# Reading a nanobody interface with an MmcQ/YjbR family protein

The starting design is a nanobody that sits with all three CDR loops against the strands and loops of its target, an MmcQ/YjbR family DNA-binding protein. Nothing was assayed: all structures and effects on binding are a model's predictions.

Target: MTGDEIRKIAFKIASQLPKSELDYPFGEDIPVFKVLGKVFMLSFDLQGQKVINLKVQPEHGEMLRDVYPSIRVGYHMNKRHWISVYEAEQIDANFIQDLVETSYELVSKTLTKAQKQILAIHQHT

Starting nanobody: QVQLVESGGGMVQPGGSLRLSCAASGFTFPVFLESWVRRAPGKGPEWVSTIILIAGLIDYADSVKGRFTISRDNAKNTLYLQMNSLKPEDTALYYCAKLVLEDDRLKVYWGQGTQVTVSS

Predicted complex (target, then binder):
């Protein structure tokens, strides 16, 4: 997939997640997706490539980086907990969906009990 | 503990130059951008310049383009603002700021500011 295709799919998926909010804290070139104030995805251009940063379990991130040349340590992120996804032909829409949803889930686990209840109510509307 | 300390302010004549520094310590989280913001007497904050580290971009307010240069020294964890061709309207308290991702939240840390006075 191209970087534009990856970004389009990731944005669609992220926008549909419960209480997902899109913000531009760095200007329109760096979209940031949050759930109840916590960041689960960033998108930016680096040297003409579109890049997406996502949260991962450290051991899973290590395996992803070993298998996929287009997956690297998170650019300007915690290197154990974040990955950067670059364009590559071996990455498809289902793979991007799984990565985005996993990042959202990992971030949501760090919410307070009250915030988790807000997400549960929203999901059952 | 996170700390930002600005220095290099002072009094200078119009057309003069100053170099501001912002020394950072205690940051254990990724830094996404670093900025200079100024507050003139009796006015609200005015954005001056930003390095967006995550995107490798540098930007300036129109009022300072061509006169001011933002830079950093990664080894010293220090942000700089080189100010040339200073004008009386550049008189302000200059703050550095860093936007970080702390516990998955975007958070801004500010220094206490350094005074720049441009007068004849």
């Amino acid at each position: 997939m191209t970087g534009d295709e990856i970004r389009k799919i990731a944005f669609k998926i992220a926008s549909q997640l419960p209480k997902s909010e899109l913000d531009y804290p760095f200007g329109e070139d760096i979209p940031v997706f949050k759930v109840l104030g916590k960041v689960f995805m960033l998108s930016f251009d680096l040297q003409g490539q579109k890049v997406i940063n996502l949260k991962v379990q450290p051991e899973h991130g290590e395996m992803l980086r070993d298998v996929y040349p287009s997956i690297r340590v998170g650019y300007h992120m915690n290197k154990r907990h974040w990955i950067s996804v670059y364009e590559a032909e071996q990455i498809d829409a289902n793979f991007i969906q799984d990565l985005v949803e996993t990042s959202y889930e990992l971030v949501s686990k760090t919410l307070t009990k009250a915030q988790k209840q807000i997400l549960a109510i929203h999901q059952h509307t | 503990q996170v700390q930002l300390v600005e220095s290099g302010g002072g009094m200078v004549q119009p057309g003069g130059s100053l170099r501001l520094s912002c020394a950072a310590s205690g940051f254990t989280f990724p830094v996404f951008l670093e900025s200079w913001v100024r507050r003139a007497p009796g006015k609200g904050p005015e954005w001056v310049s930003t390095i967006i580290l995550i995107a490798g971009l540098i930007d300036y307010a129109d009022s300072v383009k061509g006169r001011f240069t933002i830079s950093r020294d990664n080894a010293k964890n220090t942000l700089y603002l080189q100010m040339n061709s200073l004008k009386p309207e550049d008189t302000a308290l200059y703050y550095c700021a860093k936007l970080v991702l702390e516990d998955d939240r975007l958070k801004v840390y500010w220094g206490q500011g350094t005074q720049v006075t441009v007068s004849s």

Numbering runs sequentially along each chain, without an antibody scheme. In CDR1, Pro30 touches target His76 and Met77, while Phe32 and Leu33 lie against target Phe26. In CDR2, Ile54 rests on target Phe44 and His76. CDR3 places Leu101 on target Val39 and Trp82, and its Asp104 forms both a backbone hydrogen bond with target Val39 and a salt bridge with target Lys55.

Each mutant is built on the running best, initially this design, and compared with it.

## 1. I54Y

I54Y is predicted to bind worse. The mutant cannot be placed reliably on the target, so its contacts are unknown. Tyrosine may be too bulky for the spot that isoleucine occupies beside target Phe44 and His76.

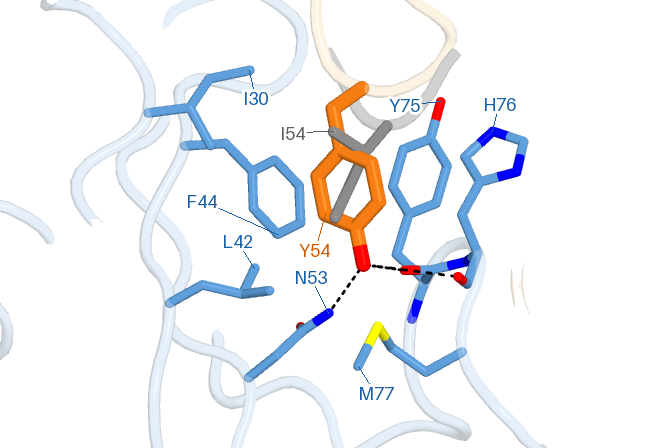
I54Y near target Phe44, Tyr75 and His76, with the old side chain gray, the new one orange and target residues blue. Dashes in these pictures mark polar contacts in a single prediction; some don't hold up in repeat predictions, and the text doesn't count them.

## 2. L57R

With L57R, predicted binding is stronger. Leucine only grazes target Asp29, whereas arginine forms a salt bridge with it, which probably explains the gain. Binder Leu53 also settles against target His76, while binder Ala55 loosens from target Ile30. This mutant becomes the running best.

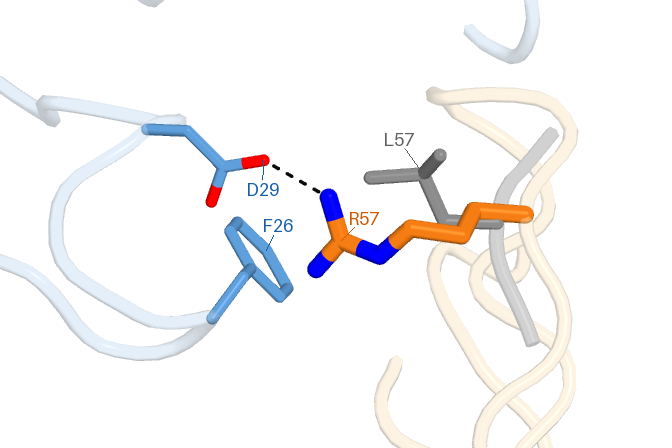
L57R beside target Phe26 and Asp29.

## 3. F32V+I54T

F32V+I54T is predicted to be strongly deleterious, and no dependable complex emerges. Both replacements shrink side chains that cover hydrophobic surface: Phe32 on target Phe26, Leu42 and Met77, and Ile54 on target Phe44. Lost packing is plausible, but the two effects cannot be separated.

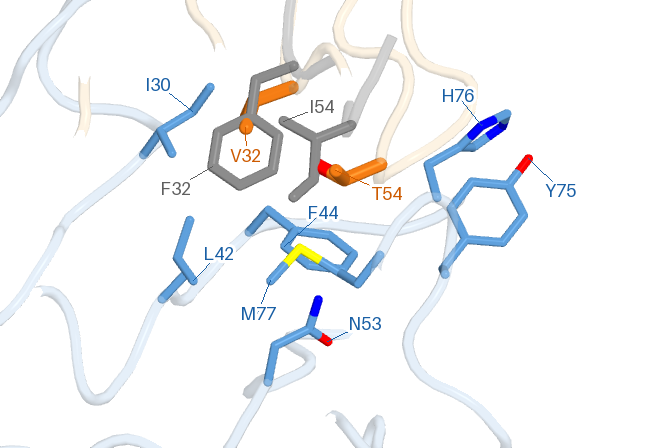
F32V+I54T near target Leu42, Phe44, His76 and Met77.

## 4. R57E+D104Y+R105Y

For R57E+D104Y+R105Y, predicted binding is far weaker. The geometry is uncertain, but glutamate would put a negative charge near target Asp29, and Tyr104 cannot keep the salt bridge to target Lys55. The arginine that hydrogen-bonds to the backbone of target Leu36 also disappears.

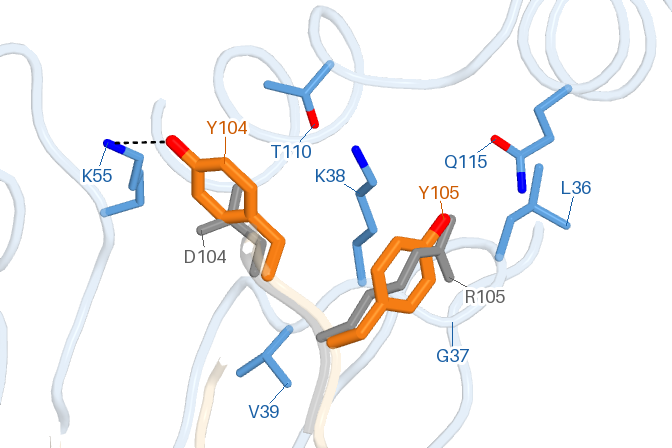
D104Y+R105Y near target Leu36, Lys38 and Lys55.

## 5. A55K+L99W

The predicted effect of A55K+L99W is negative. Lys55 reaches further than alanine, lying against target Ile30 and Phe44 and forming a salt bridge with target Asp29. Trp99 keeps leucine's contact with target Phe26. These apparently favorable contacts do not explain the result.

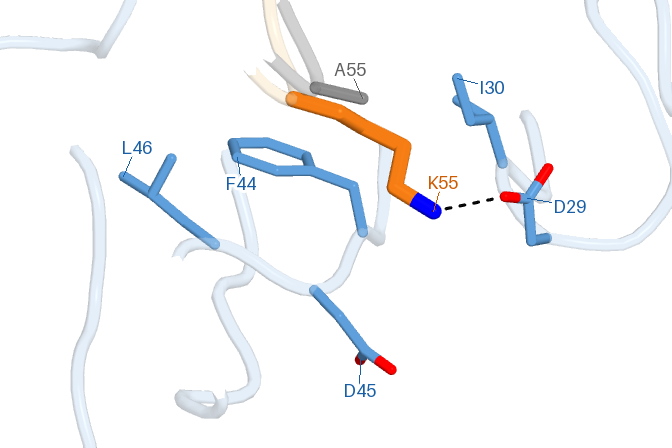
A55K near target Asp29, Ile30 and Phe44.

## 6. A55Y+D104G

A55Y+D104G is predicted to bind worse. Tyr55 adds packing and hydrogen bonds to the backbone of target Asp29 and Asp45. Gly104 retains the backbone bond to target Val39 but loses the salt bridge with target Lys55, and binder Leu101 leaves target Trp82. The losses may outweigh the additions.

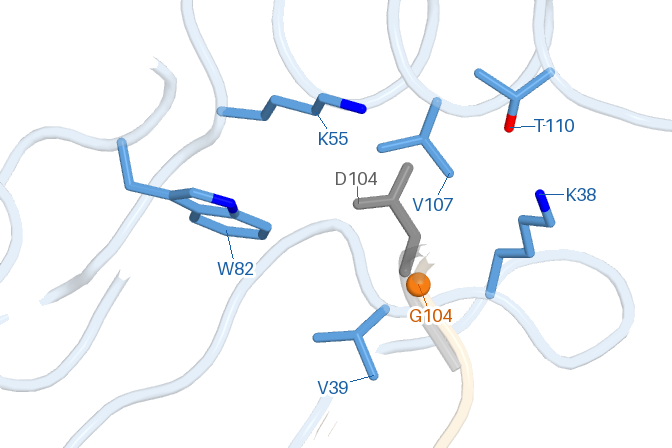
D104G near target Lys38, Val39 and Lys55.

## 7. A55M+G56D

A55M+G56D is predicted to be beneficial. Met55 spreads over target Asp29, Ile30, Phe44 and Asp45. Where glycine has no lasting contact, Asp56 meets target Leu46 and hydrogen-bonds to target Gln47 and Tyr75, suitable donors for a carboxylate. Either replacement could supply the gain, and both enter the running best.

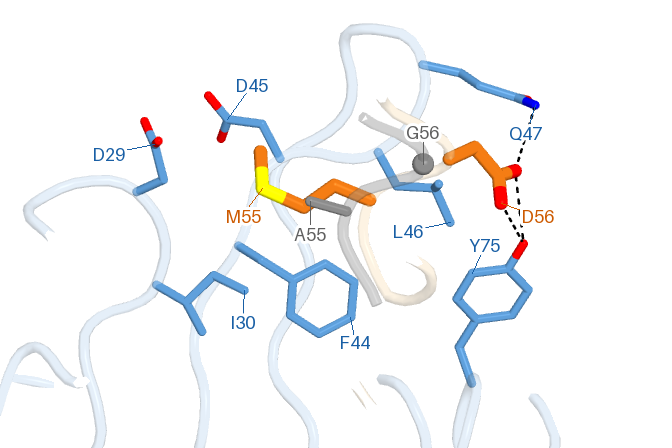
A55M+G56D among target Ile30, Phe44, Leu46, Gln47 and Tyr75.

## 8. F32H+L99V

Predicted binding is weaker with F32H+L99V. His32 exchanges target Leu42 for target Phe26 and hydrogen-bonds to the backbone of target His76, while Val99 still reaches target Phe26. A polar ring may suit this largely hydrophobic patch poorly, or valine may cover less of it.

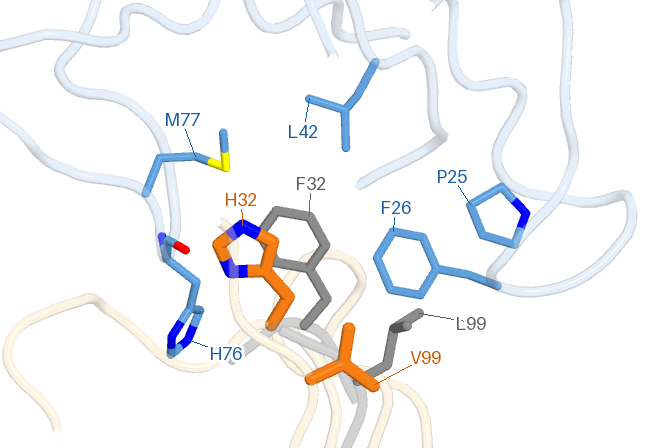
F32H+L99V around target Phe26, Leu42, His76 and Met77.

## 9. F32L+L33S+M55A

F32L+L33S+M55A is predicted to bind better. Leu32 lies on target Phe26 instead of target Leu42 and Met77, Ser33 stays against that ring, and the restored Ala55 gives up most of methionine's contacts. Binder Pro30, Ile52 and Ile54 gain contacts with target Asn78, Ile30 and Phe26, respectively, so smaller side chains may let the loops settle differently. All three replacements are carried forward.

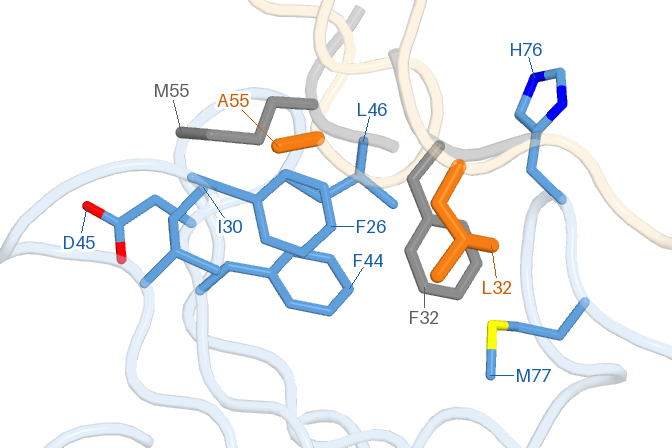
F32L+M55A near target Phe26, Ile30, Phe44 and Met77.

## 10. D104F

The predicted effect of D104F is strongly negative. Phenylalanine keeps the backbone bond to target Val39, still touches target Lys38 and Lys55, and adds target Thr110. However, the salt bridge vanishes, as does the backbone hydrogen bond from binder Asp103 to target Lys38. This single replacement suggests that packing cannot substitute for negative charge beside these lysines.

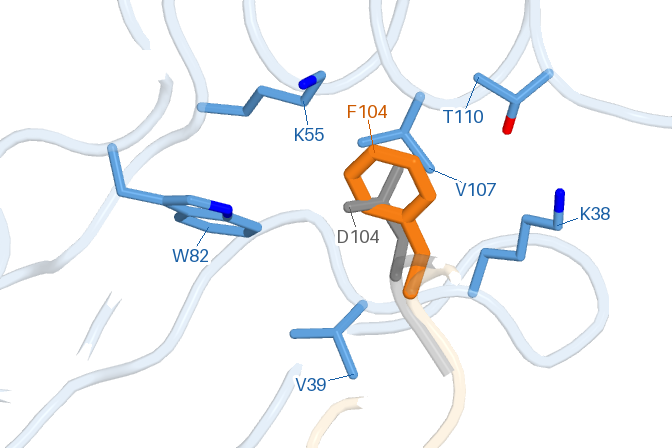
D104F beside target Lys38, Lys55 and Thr110.

## 11. D56P

D56P is predicted to be deleterious. Proline merely brushes target Leu46 and loses aspartate's hydrogen bonds to target Gln47 and Tyr75. Those bonds probably matter, although proline's rigid backbone could also contribute.

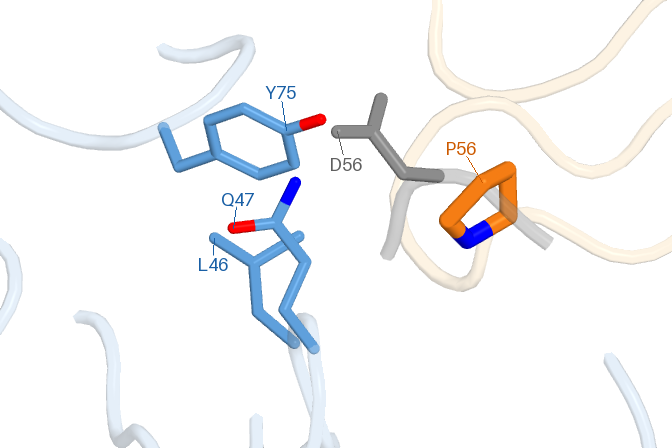
D56P beside target Leu46, Gln47 and Tyr75.

## 12. I54Y+L101N

I54Y+L101N is predicted to bind far worse, and its position on the target is unresolved. Tyrosine, already unfavorable alone in mutant 1, replaces an isoleucine touching target Phe26, Phe44 and His76. Polar asparagine is probably a poor stand-in for Leu101 against target Val39 and Trp82.

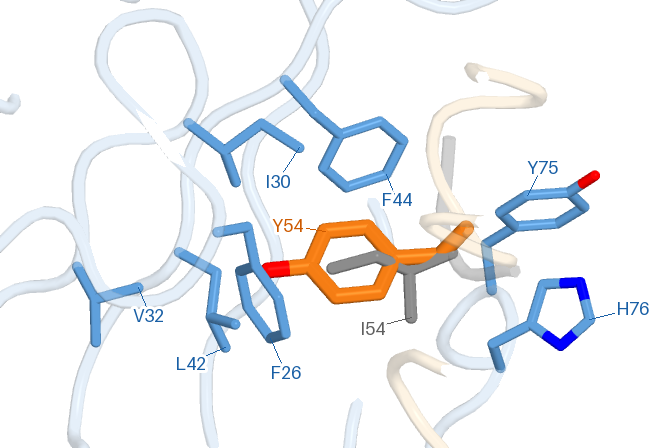
I54Y near target Phe26, Phe44 and His76.

## 13. D56P+R105Q

With D56P+R105Q, predicted binding is weaker. Proline again removes aspartate's hydrogen bonds. Gln105 relieves the closeness of two positive charges at target Lys38, but loses arginine's bond to the target Leu36 backbone and its contact with target Gly37. Since D56P alone is unfavorable, glutamine's own effect remains unclear.

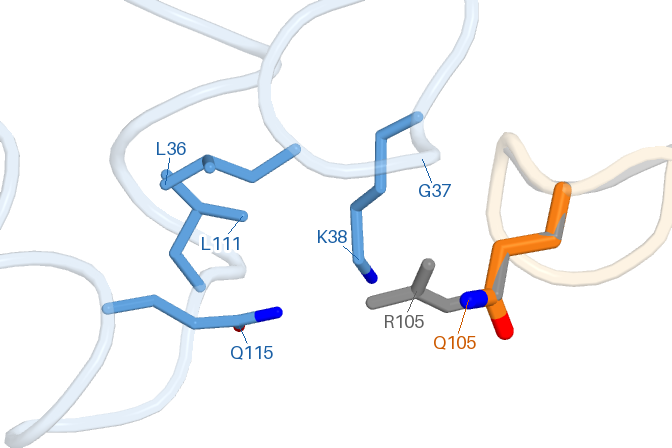
R105Q near target Leu36, Gly37 and Lys38.

## 14. L53Y+R57N+L99Y

L53Y+R57N+L99Y has a negative predicted effect. Tyr53 and Tyr99 keep the leucines' partners, target His76 and Phe26. Asn57 loses the salt bridge to target Asp29, and binder Ile54 lifts away from target Phe44 and His76. Either loss could account for the outcome.

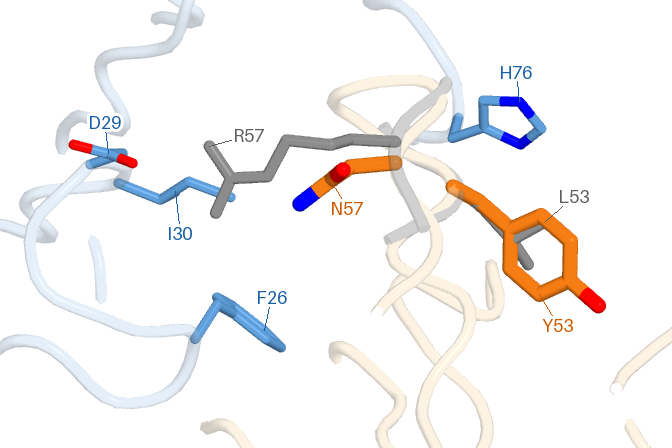
L53Y+R57N near target Asp29 and His76.

## 15. I54W+R57K

Predicted binding is much weaker for I54W+R57K. Tryptophan keeps isoleucine's neighbors and adds target Ile30, Leu42 and Tyr75. Yet Lys57, though positive, fails to bridge to target Asp29, and binder Asp56 loses its bond to target Gln47. The large ring may displace the loop, or lysine may lack arginine's reach.

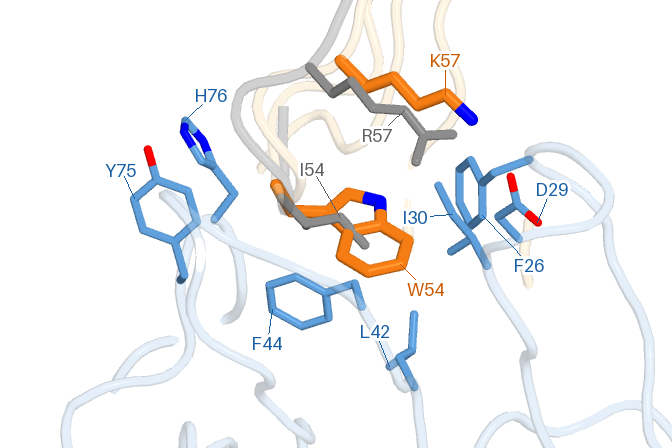
I54W+R57K among target Asp29, Ile30, Leu42, Phe44 and Tyr75.

## 16. A55G+D56L+L99F

A55G+D56L+L99F is predicted to be deleterious. Position 55 stays marginal, and Phe99 remains on target Phe26. Leu56 touches target Leu46 but cannot reproduce aspartate's hydrogen bonds, a likely cost. Binder Ile54 also parts from target Phe26 and His76.

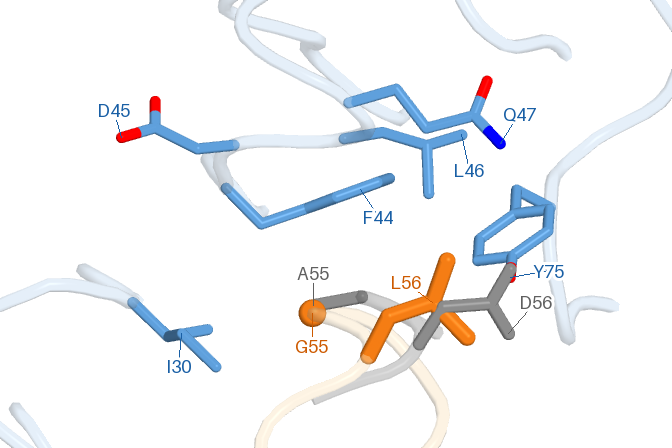
A55G+D56L near target Asp45, Leu46, Gln47 and Tyr75.

## What this target wants from a binder

The overall best is mutant 9, which carries F32L+L33S+G56D+L57R relative to the start. It is predicted to bind far better than the starting design, with a confidently modelled interface.

Final nanobody: QVQLVESGGGMVQPGGSLRLSCAASGFTFPVLSESWVRRAPGKGPEWVSTIILIADRIDYADSVKGRFTISRDNAKNTLYLQMNSLKPEDTALYYCAKLVLEDDRLKVYWGQGTQVTVSS

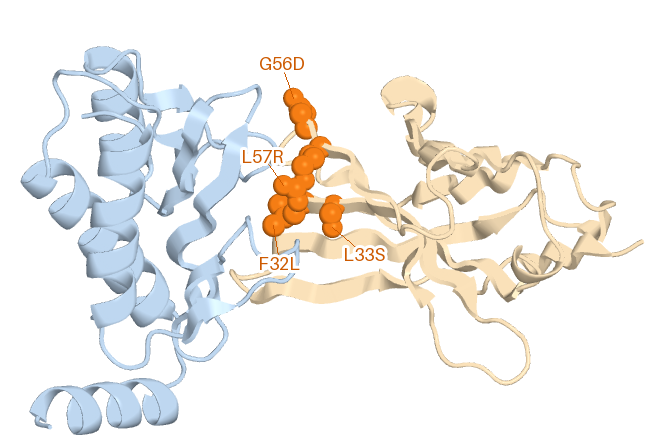
The whole final complex, with the target pale blue, the binder pale orange and side chains that differ from the start as orange spheres.

The predictions favor three charged anchors on the binder: Arg57 opposite target Asp29, Asp104 opposite target Lys55, and Asp56 accepting hydrogen bonds from target Gln47 and Tyr75.

Alongside these, they favor medium-sized aliphatic side chains: Ile54 against target Phe26, Phe44 and His76, Leu32 and Leu99 on target Phe26, and Leu101 on target Val39 and Trp82. Small residues suffice at binder positions 33 and 55. The evidence for these leucines and small residues comes only from combined replacements.

The predictions argue against large aromatics at binder position 54, proline at 56, and removing the charge at 57 or 104. Extra contacts are a poor trade when they come at the expense of an anchor.